Mutations in a minibinder against a bacterial acyl-CoA thioesterase

Target, a bacterial acyl-CoA thioesterase: MSDRITEQDILKDMDKYKHTTNAQVKFHEVDSFGVVHNIQYFYFLEWARTKYFEFIGMPLNHRTYTAENPIMTVRHVMDYFNPLYFTDYYDVLTRTKTIGNSSIVMENVIRMNSGKIAIKAEVTLVYMSDTDYRPTRLPDYMRNAIMMVEGDDLEIIESEPK

Starting minibinder: MEIEGSKSVYDDGGDEVVEARAKFLKDGKVYAKLFATRYRQGGELRLRVEFDVPLDEDAEARAFYVRNVQRNRLEIISRVIERYFR

The two are predicted to dock like this:
Amino acid sequence: MSDRITEQDILKDMDKYKHTTNAQVKFHEVDSFGVVHNIQYFYFLEWARTKYFEFIGMPLNHRTYTAENPIMTVRHVMDYFNPLYFTDYYDVLTRTKTIGNSSIVMENVIRMNSGKIAIKAEVTLVYMSDTDYRPTRLPDYMRNAIMMVEGDDLEIIESEPK
Amino acid sequence: MEIEGSKSVYDDGGDEVVEARAKFLKDGKVYAKLFATRYRQGGELRLRVEFDVPLDEDAEARAFYVRNVQRNRLEIISRVIERYFR
Repeated sequence: MSDRITEQDILKDMDKYKHTTNAQVKFHEVDSFGVVHNIQYFYFLEWARTKYFEFIGMPLNHRTYTAENPIMTVRHVMDYFNPLYFTDYYDVLTRTKTIGNSSIVMENVIRMNSGKIAIKAEVTLVYMSDTDYRPTRLPDYMRNAIMMVEGDDLEIIESEPK
Repeated sequence: MEIEGSKSVYDDGGDEVVEARAKFLKDGKVYAKLFATRYRQGGELRLRVEFDVPLDEDAEARAFYVRNVQRNRLEIISRVIERYFR
């Protein structure tokens, strides 16, 4: 049995996504056939994540980007279903799925105006100490901001560190 | 800086599946592992990327990782995609 995720699986959870960023494919994001490069979707998701953090009251800036307690990206999963083309409009939906002691698992969907799914993604972020760059407890203000927005759809893991 | 990789082809439920695996290394140390799966029917692609934070080394090594690997993670992913997963 395949571990494939399907578009139908994704559609079941669409109402869990609390934040949407609207965008349009730009000229530099496509190849000579007008198709968005697979790497460009990672950039779309980074921007959407930035807007999500701003939305929940945790705006990123040059201090947090180079900050005392860096948030590291340690894992990506990208499922590509339908290509985007030059000038296409699309929505990037963002939610936090899970928080652990030091970790945040976020999900994204890129939905086309047609209603089709371009990609489904998951990213794992880890909050790090700025002194020794090891995983450290996600601060209460961050945990609370996420819990306030995500409500009952958020999975909270109180497991052991590491 | 090196990229090592391989591909395999197998059948999964009557569909041909191509898997590619790659590692990103610097000075013999693995910093990232990438896995791609492409299904012939439907043309779907799954890409999984894992970055290996050097937790078994000192803080200076981790700071180096942050500045050189973490900050350049999308460039690393891009290079692997171009070489193995186009």

Every structure and effect described here was computed, and none was measured in an experiment.

Round 1 tested L47H+R48W in the binder's fourth strand, and predicted affinity fell sharply. L47 had rested against target F42; histidine kept the backbone pairing with target M78 but turned to target Y80. Tryptophan removed a like-charge approach to target R75 and lay against R75 and V77. Losing the hydrophobic contact with F42 may have hurt, though the mutations were not separated.

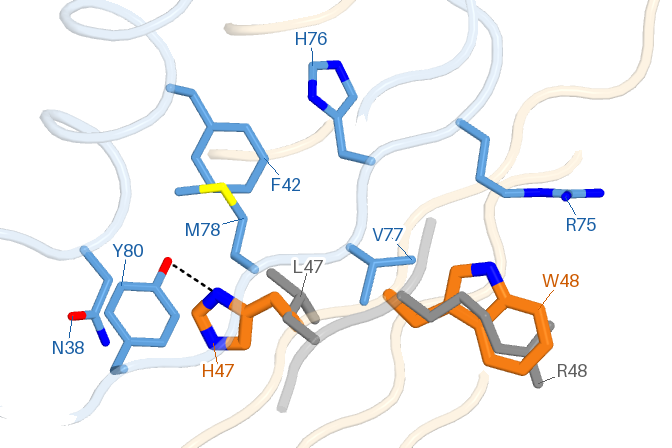
L47H+R48W near target F42, R75, V77, M78 and Y80, with old side chains gray, new ones orange and target residues blue. Each close-up shows one of several predicted models, with close polar atoms joined by dashes; the text follows the consensus of the predictions, so the two can differ.

In round 2, R46K+E50A, on the same strand, was predicted to be neutral. Lysine gave up arginine's salt bridge with target D79 and hydrogen-bonded to the backbone of target F81. Position 50 only grazed the target either way. The binder shifted, with L47 replacing L45 as the backbone partner of target Y80, so new contacts may have offset lost ones.

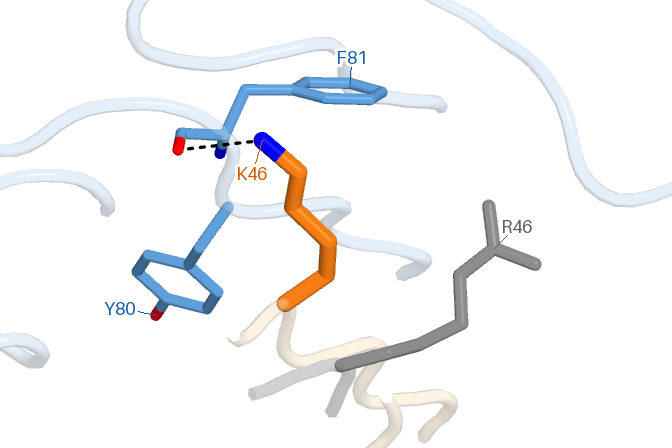
R46K beside target Y80 and F81.

Round 3 combined A63Y in the first helix with R73Q in the second, a pair expected to reduce affinity greatly. A63 had sat against target Y133, and R73 had formed a salt bridge with target E46. The variant could not be placed reliably, so crowding by tyrosine and loss of the charge pair both remained possible causes.

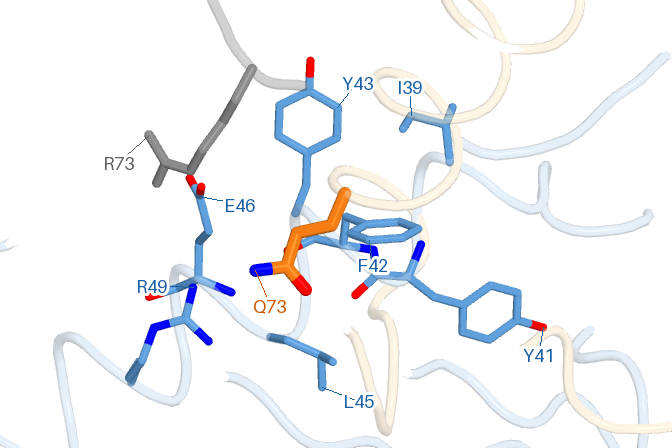
R73Q near target F42, E46 and R49.

R48W+A63W, in round 4, was predicted to be strongly deleterious. Large rings replaced the arginine beside target V77 and the alanine beside target Y133. No dependable binding mode emerged, and the damage could not be assigned to either tryptophan.

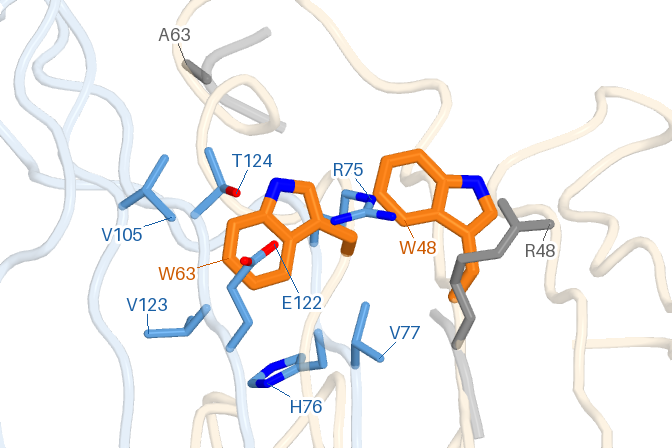
R48W+A63W, with target R75, H76 and V77 among the residues shown.

Round 5 tried Y39W+R46K, and predicted affinity was essentially unchanged. In the binder's third strand, tryptophan leaned on target R4 as tyrosine had, suggesting that either ring could serve. K46 again exchanged target D79 for the F81 backbone, and binder L47 again paired with target Y80.

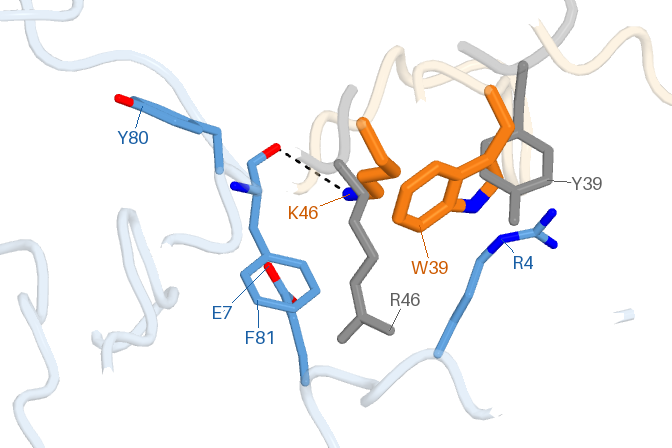
Y39W+R46K near target R4, E7, Y80 and F81.

With R62S alone in round 6, predicted affinity dropped steeply. From the first helix, R62 had hydrogen-bonded to the backbones of target D132 and Y133 and lain along Y133 and R134. Serine is probably too short to reach this loop, and the model no longer settled on a pose. The arginine appeared valuable despite the neighboring positive charge of R134.

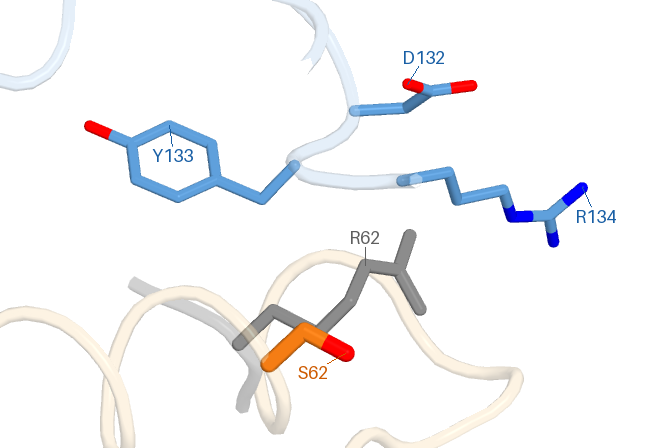
R62S beside target D132, Y133 and R134.

Round 7 introduced V49Q+I77S, which was expected to reduce affinity severely. Strand residue V49 had touched target H76, while I77 in the second helix had met target I39 and F42. No reliable complex was obtained. Making both hydrophobic side chains polar plausibly weakened the interface or the binder's own core.

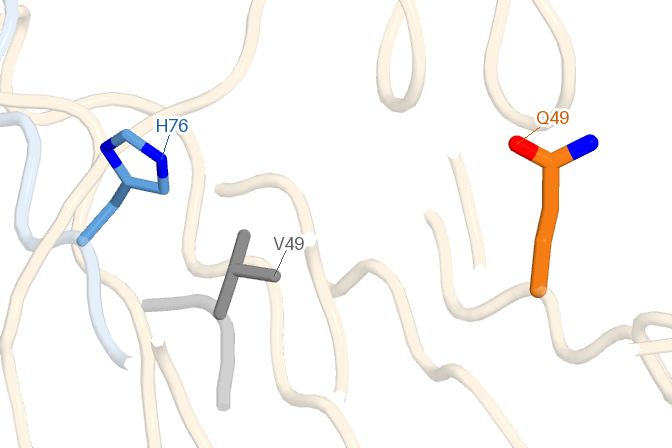
V49Q beside target H76.

Round 8 tested V49I, which was predicted to enhance affinity and became the baseline. Valine had paired through its backbone with target H76; isoleucine paired with M78 and contacted Y80, moving the strand register by two residues. Binder Q41 reached target I5 and T6, and R46 gained a salt bridge with target E7, while E44 lost its bridge to target R4 and L45 left Y80. A similar shift had been neutral in rounds 2 and 5, so the larger hydrophobic side chain may have added a better fit in this register.

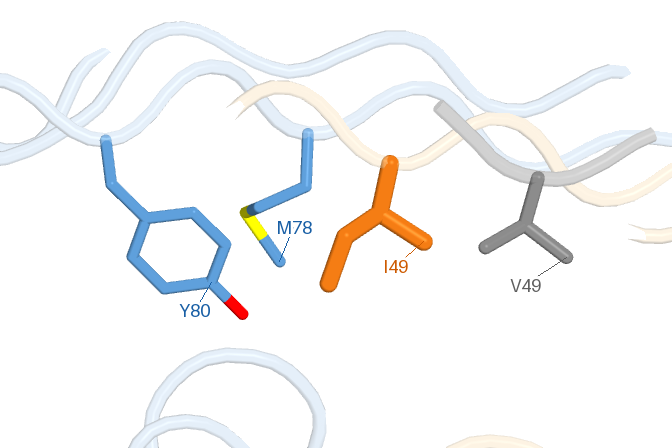
V49I beside target M78 and Y80.

Y39P, in round 9, was predicted to be deleterious. The tyrosine's contact with target R4 disappeared, and proline found no lasting partner. Binder L45 returned to target Y80, and the contacts with target I5, T6 and E7 were lost. Proline lacks both an aromatic ring and a backbone NH, so it may have disturbed the third strand as well as releasing R4.

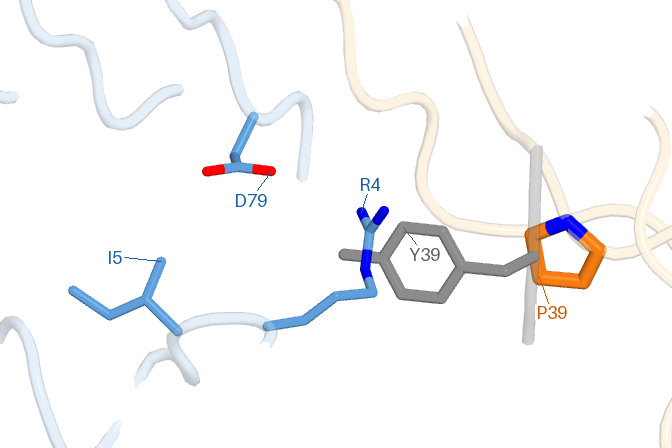
Y39P near target R4, I5 and D79.

Round 10 made L47F, with no appreciable change in predicted affinity. Phenylalanine retained leucine's backbone pairing and side-chain contact with target Y80 and also reached target N38. The site apparently had room for a larger hydrophobic group without rewarding it.

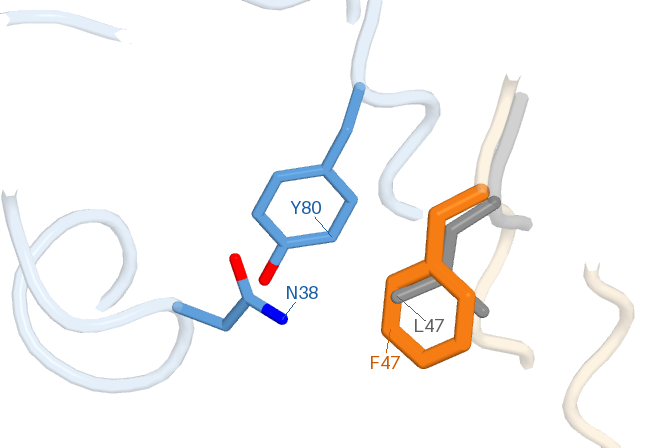
L47F beside target N38 and Y80.

Predicted affinity fell in round 11 with D12Y+V53F. Position 12, in the first strand, had only brushed target M1, and tyrosine made no persistent contact. In the fourth strand, F53 kept the pairing with target V74 but lost valine's contact with M72, as did binder L55. Binder R73 and L74 also lost touch with target H76 and I39, respectively. The ring may have been too bulky, although D12Y could have contributed.

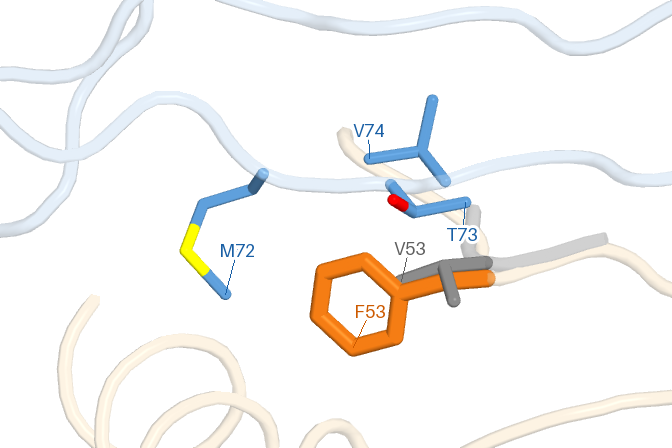
V53F beside target M72, T73 and V74.

Round 12 joined E50Y to V66M and was predicted to be neutral. In the shifted register, E50 had formed a salt bridge with target R75; tyrosine replaced it with a hydrogen bond and close contact. In the first helix, methionine touched target M72 and Y133 just as valine had. Similar partners at both sites may explain the lack of change.

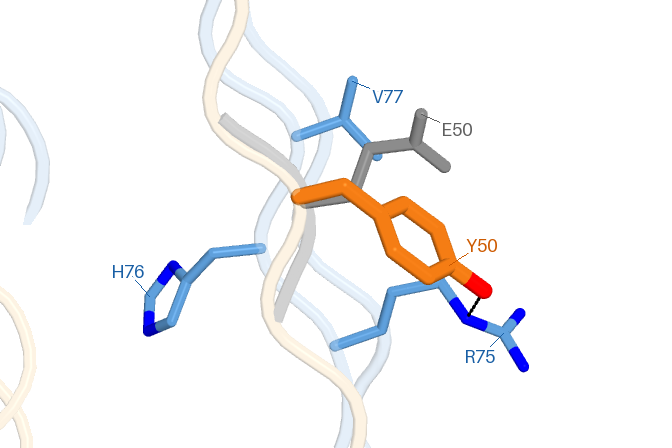
E50Y beside target R75, H76 and V77.

A63I, tested alone in round 13, was expected to reduce affinity greatly. Alanine had fitted against target Y133, whereas the isoleucine variant had no trustworthy pose. This suggested little room for a branched side chain close to the helix backbone, and offered an explanation for rounds 3 and 4.

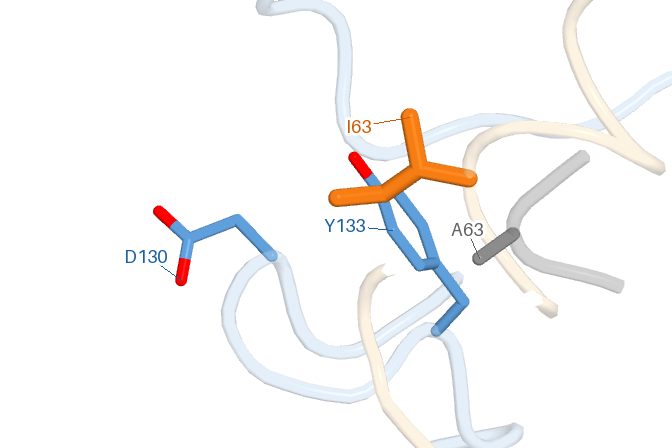
A63I near target D130 and Y133.

For L47Q+A63F in round 14, the predicted loss of affinity was large. Polar glutamine replaced the leucine against target Y80, and a rigid ring replaced the alanine against target Y133. The binding mode became uncertain. Crowding at position 63 could have sufficed, leaving the effect of L47Q unknown.

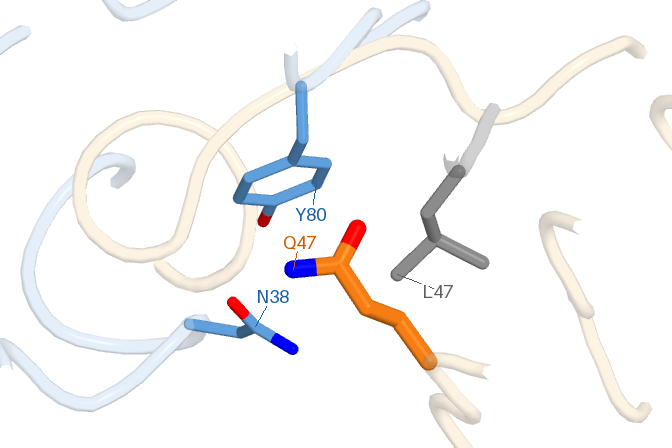
L47Q beside target N38 and Y80.

In round 15, V66A+L74I raised predicted affinity and was carried forward as the baseline. Alanine kept valine's contact with target Y133 but dropped M72, and binder L55 moved from target M72 to M128. In the second helix, I74 met the same target residues as leucine: I39, F42 and Y43. A subtly better fit was possible, but the contacts neither explained the gain clearly nor singled out one mutation.

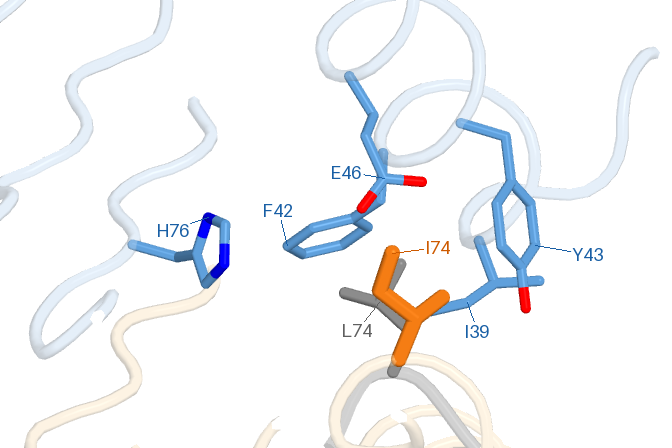
L74I near target I39, F42 and Y43.

Round 16 tested A63R+I77L, which was predicted to be deleterious and was not kept. R63 still touched target Y133, but binder R67 no longer did. L77 retained target F42 and lost I39. Either loss could have mattered. Unlike the other replacements at 63, arginine left a defined pose, perhaps because it is flexible or because V66A had made room.

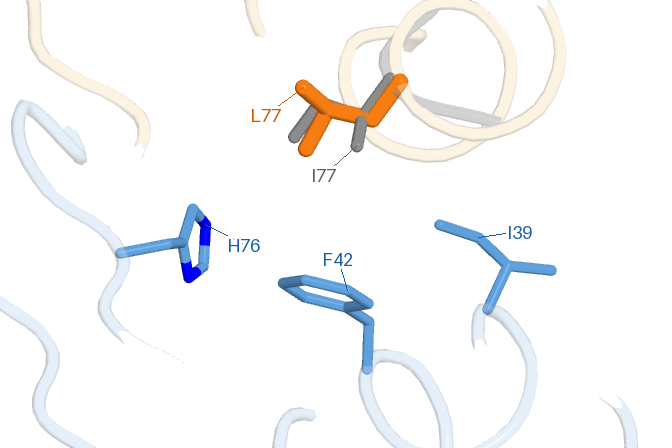
I77L near target I39, F42 and H76.

The best design was V49I+V66A+L74I, with a confidently modelled interface and much higher predicted affinity than the starting binder.

Final sequence: MEIEGSKSVYDDGGDEVVEARAKFLKDGKVYAKLFATRYRQGGELRLRIEFDVPLDEDAEARAFYARNVQRNRIEIISRVIERYFR

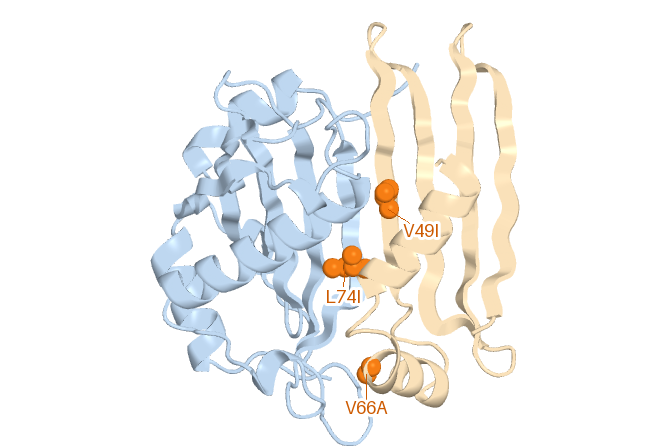
The final complex, with the target pale blue, the binder pale orange and the V49I, V66A and L74I side chains as orange spheres.

Overall, the predictions favor a binder strand whose residues 47, 49, 51 and 53 pair with the backbones of target Y80, M78, H76 and V74. Its side chains there should be hydrophobic: leucine or phenylalanine at 47, isoleucine at 49 against target F42 and Y80, and probably a compact valine at 53. Binder E50 and D52 complement target R75, although the charge at 50 appeared replaceable. An aromatic residue at 39 suits target R4.

At the target's Y133 loop, the predictions favor a long, hydrogen-bonding arginine at binder position 62 and alanine at 63, with alanine also at 66 in the best design. Against target I39 and F42, the best design had isoleucines at 74 and 77, with R73 paired to target E46; these were only changed alongside other mutations, so their individual value is less certain. The changes to avoid are shortening R62, putting branched or aromatic bulk at 63, placing proline at 39 and, more tentatively, making 47, 49 or 77 polar.